# Designing a minibinder against a DUF6575 protein

The target is a DUF6575 domain-containing protein from Mycobacteroides abscessus. Its binding site combines strands, loops and helical segments, with aromatic and aliphatic side chains lying among several acidic ones.

Target sequence: MDEVVVIGSSATLSWSTPPLADLTIDETFVYYDGPKLFTAAAPSGVRFLCEWAEETDTYDRWLCTRISDQRRELLRAGATTIRDIFTHPEFELYVVTEYCDSSSRTEVEQKGPETVPDQWLPADDARLSADGGR

Starting binder, 91 residues: SEEYEELQKLKREYEELLQEAMKAYKENPTEENYQKTKETAVELFIIYGMTEEEAEKYAEELIKKAMGGLSVKGVVYQILLANGLLDPANQ

Predicted structure:
């Protein structure tokens, strides 16, 4: 009923390739010149955890995987490393390549977690500092 | 808050200075440009909360990786993430 004020591109990602199309960011865990670790929801309600993996002059690269509410709570609490979400995903793991030189075109590749280069994964033992108790 | 916003502005300013210094070093890799880039990165990491010793170590890592083709912004992000310095809930 009440309209939620939405701030710029953080509300709807410009990603255009299914299954990572038309995502709306619903929780940002890490901000560094824009959201860098966040959950985003598809119109279907499926939620993805998305983590910025690398940047070049021509593209940004993201790791994305569907995440359950239960696992998101563990991540928020610091009970799991960020890296573990992507090395032991509950669902399919995707690599999104977001090109800088087009109309925000994206390419999506489903990838086996064992095949993800180490340089794309979050640093070992990185965890969120869950400070949600007061 | 005003303190939080002022700190974020300072971080962004030093990130821009670092990108400019690193670009200059890539274009003209002199000792002077190296030291300017390293000093700027050290200051940025200290602003984020590192000790000087940690900041010097990570500044050297950053320059090595950026010369290897990784973006300055990406390397800064990963270093800060690994050190627990990118938690928006603690701002």
């Amino acid at each position: 009923m009440d309209e939620v004020v939405v701030i710029g591109s953080s509300a709807t990602l410009s990603w255009s390739t299914p299954p990572l199309a038309d995502l709306t960011i619903d929780e940002t865990f890490v901000y560094y010149d824009g959201p860098k670790l966040f959950t985003a929801a598809a119109p279907s309600g499926v939620r993805f955890l998305c983590e910025w993996a690398e940047e070049t002059d021509t593209y940004d690269r993201w790791l994305c995987t569907r995440i359950s509410d239960q696992r998101r709570e563990l991540l928020r609490a610091g009970a799991t490393t960020i890296r573990d979400i992507f090395t032991h995903p509950e669902f399919e793991l995707y690599v999104v390549t977001e090109y800088c030189d087009s109309s925000s075109r994206t390419e999506v590749e489903q990838k086996g977690p064992e095949t993800v280069p180490d340089q794309w994964l979050p640093a070992d033992d990185a965890r969120l500092s869950a400070d949600g108790g007061r | 808050s005003e303190e939080y916003e002022e700190l974020q502005k300072l971080k962004r300013e030093y990130e821009e200075l670092l990108q400019e210094a690193m670009k200059a070093y890539k274009e003209n890799p002199t000792e002077e440009n190296y030291q300017k880039t390293k000093e700027t990165a050290v200051e940025l990491f200290i602003i984020y909360g590192m000790t000087e010793e940690e900041a010097e170590k990570y500044a050297e890592e950053l320059i090595k990786k950026a010369m290897g083709g990784l973006s300055v912004k990406g390397v800064v992000y990963q270093i800060l993430l690994a050190n627990g310095l990118l938690d928006p809930a603690n701002q």

All structures and outcomes here are computed predictions; none comes from an experiment.

At the start, the binder meets the target through helix 4, the loop that follows it, and Glu15 of helix 1. Each round makes substitutions in the best design so far and is judged against that design.

## Helix 4 and its flanks

Round 1 combines p.Lys73Glu and p.Tyr77Asn in helix 4. Both original residues lie against target Tyr32 and Trp52; Lys73 also forms a salt bridge with target Asp33, and Tyr77 a hydrogen bond with target Glu51. The modelled interaction gets much weaker, and the pair is dropped. The variant cannot be placed reliably. Plausibly, glutamate repels Asp33 and asparagine cannot replace the aromatic ring, but the two effects are not separated.

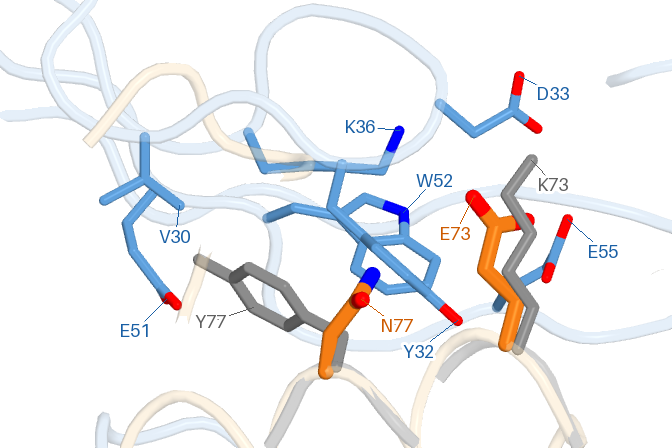
Substitutions p.Lys73Glu and p.Tyr77Asn are overlaid on the earlier pose, with old side chains gray, new ones orange, and target residues, including Tyr32, Asp33 and Trp52, blue. Here and below, any dashes link polar atoms that lie close in one sampled model; a bond that most other predictions lack is treated as absent in the text.

Round 2 pairs p.Gln78Lys in helix 4 with p.Pro88Asn in the following loop. Gln78 only grazes the target around Trp52 and Leu121, while Pro88 rests on target Phe29 and Val30. Predicted affinity increases, and both are kept. The binder shifts, and Lys78 donates hydrogen bonds to the target backbone at Ala53, Gln119 and Trp120, while Asn88 makes only faint contact. An ammonium group suits clustered carbonyl oxygens, although either substitution could account for the gain.

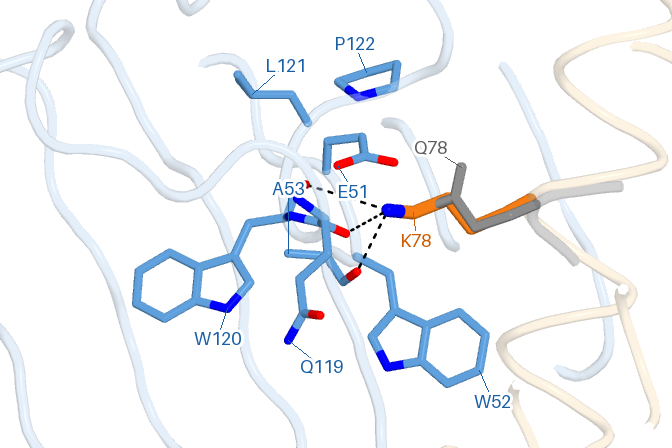
Substitution p.Gln78Lys is shown with target Ala53, Gln119 and Trp120.

Round 3 tries p.Leu81Ile and p.Asn90Tyr. Leu81, in helix 4, touches target Ile82; Asn90, near the binder's end, has no lasting partner. The modelled interface deteriorates, so neither stays. Ile81 meets target Val30 instead, Tyr90 finds no stable contact, and binder Lys78 rearranges its polar bonds. Altered packing along the helix may be responsible.

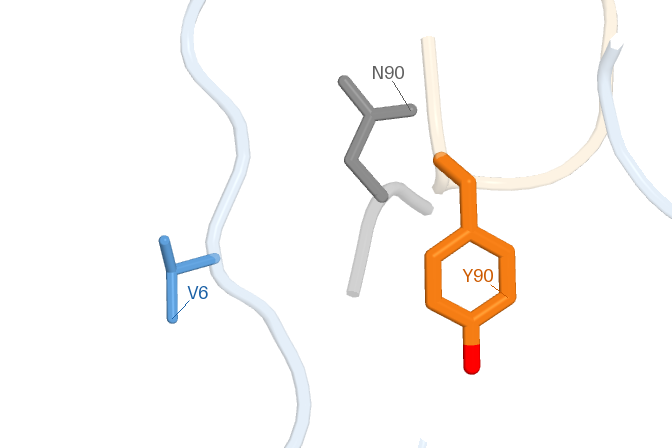
Substitution p.Asn90Tyr is shown with target Val6.

Round 4 makes p.Leu81Ile alone, again replacing the leucine beside target Ile82. Predicted affinity decreases sharply, and leucine remains. Ile81 reaches both Val30 and Ile82 of the target, but binder Lys78 replaces Lys73 against target Trp52. Isoleucine branches closer to the backbone, so shape probably matters here as well as hydrophobicity. The contacts do not explain the milder loss when Tyr90 is present.

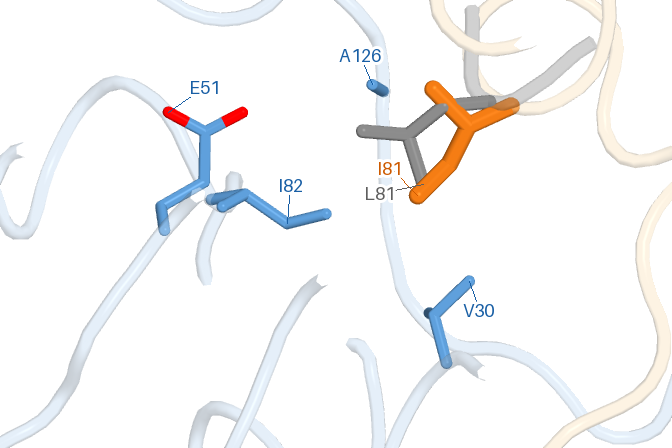
Substitution p.Leu81Ile appears with target Val30 and Ile82.

## The C-terminal loop and the helix before it

Round 5 introduces p.Asp87Pro at a loop residue that just brushes target Phe29. The modelled interaction gets weaker, and the substitution is discarded. Pro87 makes only glancing contacts, and target Trp52 again passes from binder Lys73 to Lys78. Proline restricts the backbone and lacks an amide hydrogen, either of which may be unfavorable here.

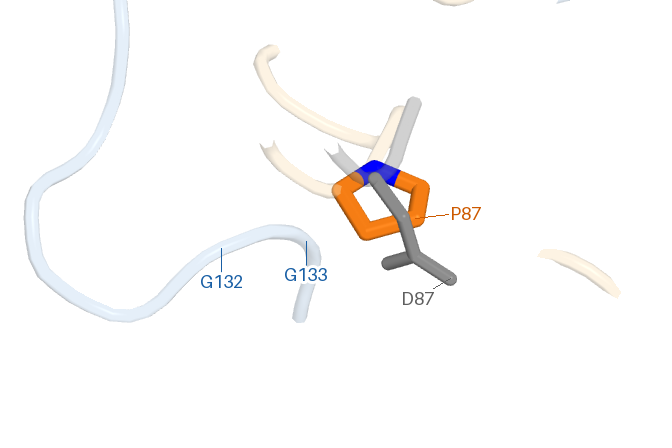
Substitution p.Asp87Pro is drawn with target Gly132 and Gly133.

In round 6, p.Asn90Asp changes a residue with no persistent target contact. Predicted affinity decreases, so asparagine stays. Asp90 is equally unengaged, and the same exchange at target Trp52 recurs. Extra negative charge may be unwelcome near an acidic site, though no direct contact demonstrates this.

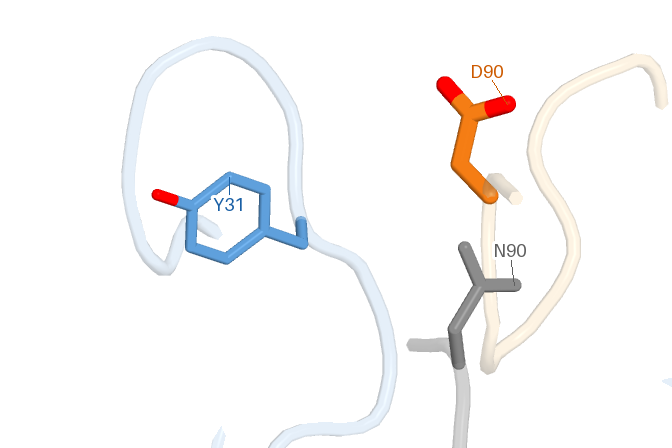
Substitution p.Asn90Asp appears with target Tyr31, the old binder overlaid on the new pose.

Round 7 combines p.Tyr77Ser and p.Ala89His. Tyr77 nestles among target Tyr32, Lys36 and Trp52; Ala89 touches target Thr28 and shares a backbone hydrogen bond with target Phe29. The modelled interface deteriorates severely, and both are rejected. No dependable binding arrangement emerges. As in round 1, losing the tyrosine ring is a likely cause, but the bulky histidine could also contribute.

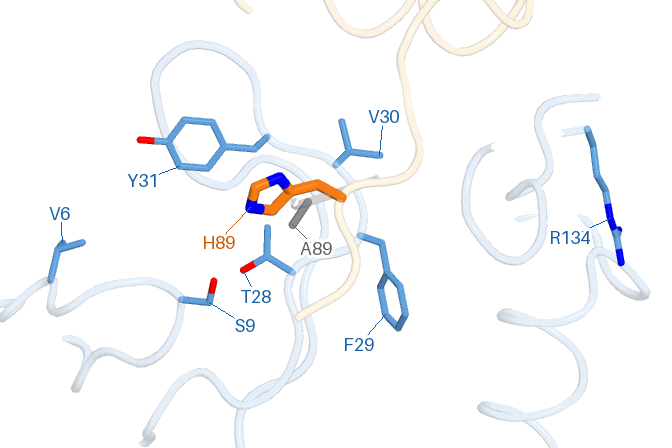
Substitution p.Ala89His is shown with target Thr28, Phe29 and Tyr31.

Round 8 brings p.Gly74Ile in helix 4 and p.Gly84Ile in the loop. Gly74 scarcely reaches target Trp52, and Gly84 has no regular partner. The modelled interaction gets stronger, and both carry forward. Ile74 covers target Trp52, Ala53 and Glu54, Ile84 meets target Arg134, and binder Asp87 gains a backbone hydrogen bond with target Tyr31. Filling space beside Trp52 and replacing a flexible helical glycine may both help, though neither substitution is tested alone.

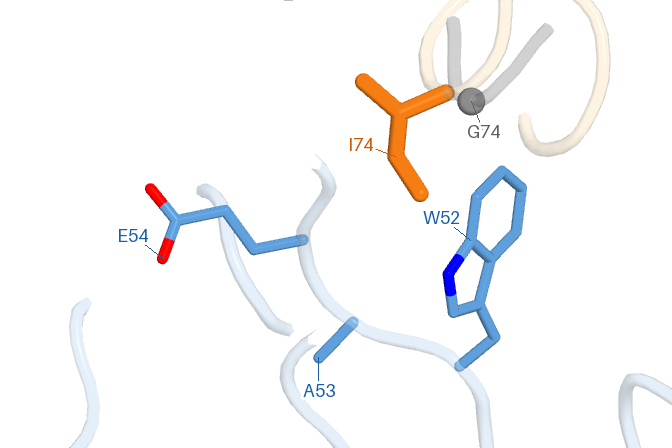
Substitution p.Gly74Ile appears beside target Trp52, Ala53 and Glu54.

Round 9 makes p.Ala89Pro. Ala89 now contacts target Thr28 and Tyr31, with a backbone hydrogen bond to the former. The modelled interface improves, making this the best design so far. Pro89 keeps both packing partners but gives up that bond, while binder Asn90 bonds to the backbone of target Thr28. The ring may hold the loop in a suitable shape.

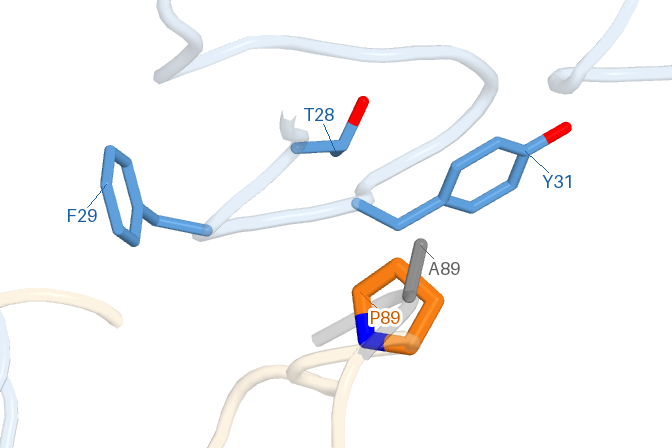
Substitution p.Ala89Pro is drawn with target Thr28, Phe29 and Tyr31.

Round 10 joins p.Lys78Arg with p.Asp87Leu. Lys78 bonds to the target backbone at Ala53, Gln119 and Trp120, and Asp87 pairs its backbone with that of target Tyr31. Predicted affinity decreases, and neither is retained. Arg78 preserves lysine's hydrogen bonds. Leu87 lies against target Val30 and Leu128, but the backbone pairing disappears, along with loop contacts to target Thr28 and Phe29. A displaced loop seems the likelier cause.

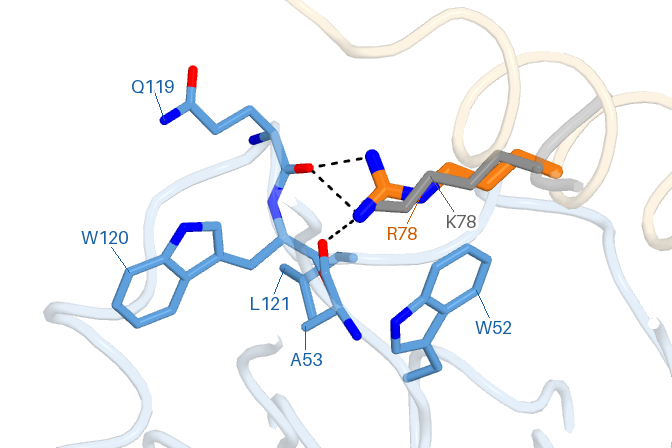
Substitution p.Lys78Arg is shown with target Ala53, Gln119 and Trp120.

Round 11 tests p.Leu80Arg and p.Pro89Val. Leu80, in helix 4, skims target Tyr32, while Pro89 sits on target Thr28 and Tyr31. The modelled interaction becomes far weaker, and both are dropped. The binder shifts: Arg80 remains marginal, Val89 has no lasting contact, and binder Leu81, Leu86 and Asp87 lose contacts along target Val30 to Tyr32. The loop appears to loosen, and either substitution could be the trigger.

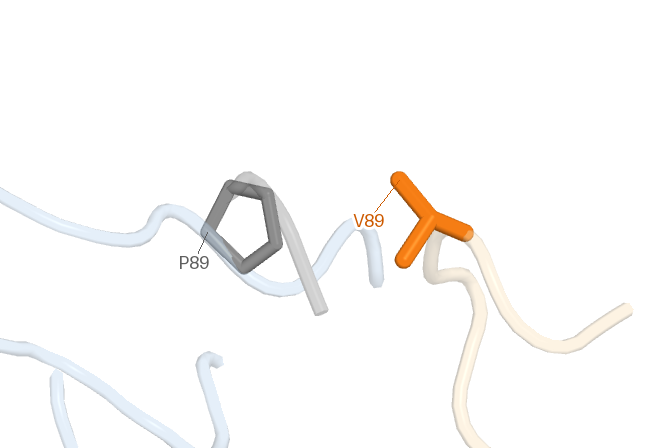
Substitution p.Pro89Val is shown with the old binder overlaid on the new pose and no target residue near enough to draw.

## Polar contacts around the aromatic patch

Round 12 combines p.Glu15Ala and p.Leu70Ile. Glu15 leans on target Tyr32 and hydrogen-bonds to it; Leu70, in the loop before helix 4, grazes target Gln119. The modelled interface deteriorates, so both are set aside. Ala15 no longer holds the tyrosine, whereas Ile70 behaves much like leucine. This suggests, without isolating it, that the missing glutamate is the cost.

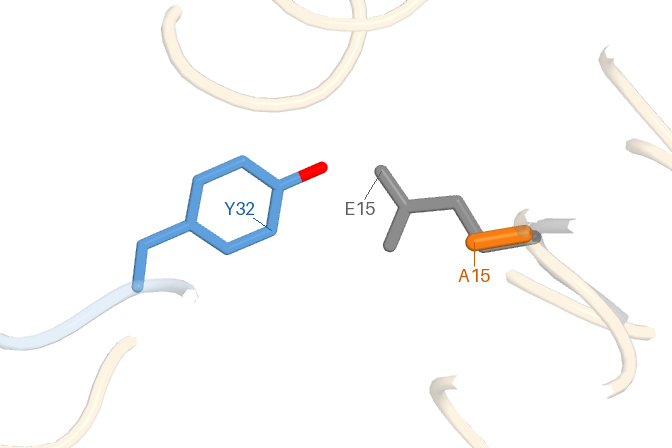
Substitution p.Glu15Ala appears with target Tyr32.

Round 13 introduces p.Ala82Gly and p.Asn90His. Binder Ala82, in helix 4, lightly touches target Ala123 and Ala126, and Asn90 bonds to the backbone of target Thr28. Predicted affinity decreases, and neither is kept. Gly82 remains peripheral, while His90 bonds to target Glu27 instead. Glycine may destabilize the helix, or the new partner may suit the loop less well.

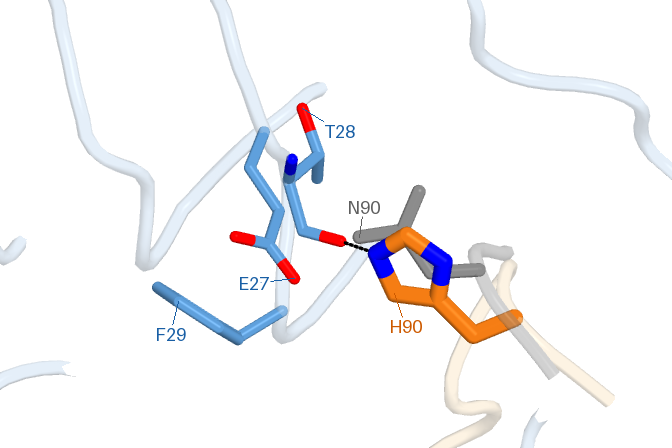
Substitution p.Asn90His is drawn with target Glu27, Thr28 and Phe29.

Round 14 makes p.Lys73Arg, replacing a lysine that lies along target Tyr32 and Trp52 and pairs with target Asp33. The modelled interaction is essentially unchanged, and lysine stays. Arg73 keeps the salt bridge and adds one to target Glu55, but leaves Tyr32 and approaches the positive target Lys36. These gains and costs may cancel.

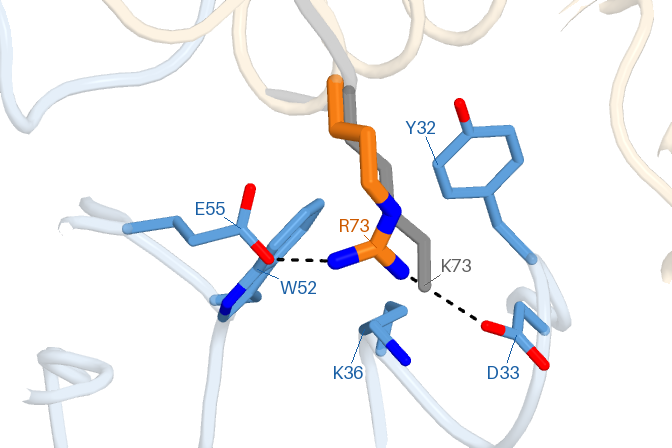
Substitution p.Lys73Arg is shown with target Asp33, Lys36, Trp52 and Glu55.

Round 15 applies p.Lys73Arg and p.Lys78Arg together. The lysines respectively engage target Asp33 and the target backbone at Ala53, Gln119 and Trp120. Predicted affinity holds about level, and both lysines remain. The arginines preserve those polar contacts, so either long, positive side chain seems to serve. This also points toward p.Asp87Leu as the liability in round 10.

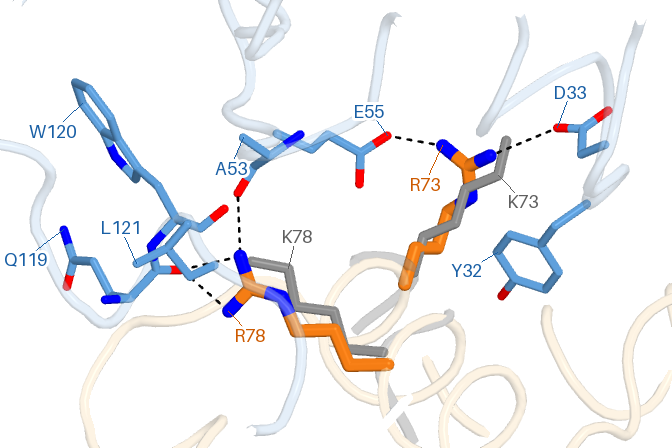
Substitutions p.Lys73Arg and p.Lys78Arg appear with target Asp33, Ala53, Glu55, Gln119 and Trp120.

Round 16 tries p.Pro89Glu at the proline resting on target Thr28 and Tyr31. The modelled interface fares about the same, and proline is retained. Glu89 only brushes target Ile7 and Tyr31, and binder Asn90 loses its bond to target Thr28. The contacts do not explain this tolerance, which suggests that neither the ring nor that bond is essential.

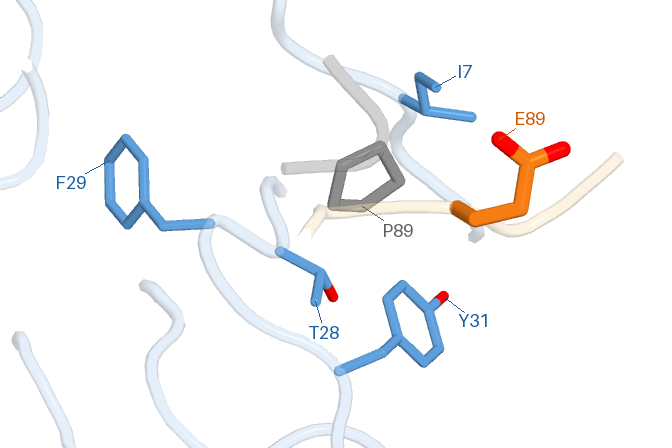
Substitution p.Pro89Glu is drawn with target Ile7, Thr28 and Tyr31.

## The whole interface

The overall best design comes from round 9 and carries p.Gly74Ile, p.Gln78Lys, p.Gly84Ile, p.Pro88Asn and p.Ala89Pro. Its modelled interaction is much stronger than that of the starting binder, and its interface is predicted with confidence.

Final sequence: SEEYEELQKLKREYEELLQEAMKAYKENPTEENYQKTKETAVELFIIYGMTEEEAEKYAEELIKKAMGGLSVKIVVYKILLANILLDNPNQ

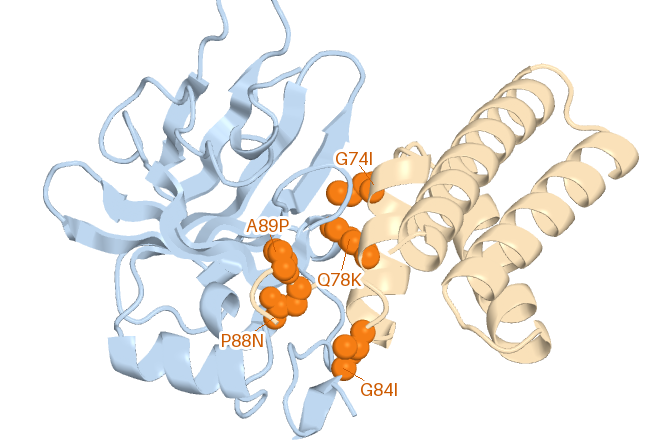
The final complex shows the target in pale blue, the binder in pale orange, and side chains that differ from the start as orange spheres.

The predictions favor a helix that covers target Tyr32 and Trp52, with tyrosine at binder position 77, a hydrophobic side chain such as isoleucine at 74, and leucine at 81 against target Val30 and Ile82. They favor lysine or arginine at binder positions 73 and 78, facing target Asp33 and backbone carbonyls respectively. Binder Glu15 appears useful as a partner for target Tyr32, as does a loop that follows target Thr28 to Tyr31, with aspartate at 87, asparagine at 90, and proline or glutamate at 89.

The predictions disfavor isoleucine at binder position 81, proline at 87 and aspartate at 90. Paired substitutions also argue, less directly, against shrinking Tyr77, reversing the charge at 73, or trading the loop's backbone pairing for hydrophobic contact.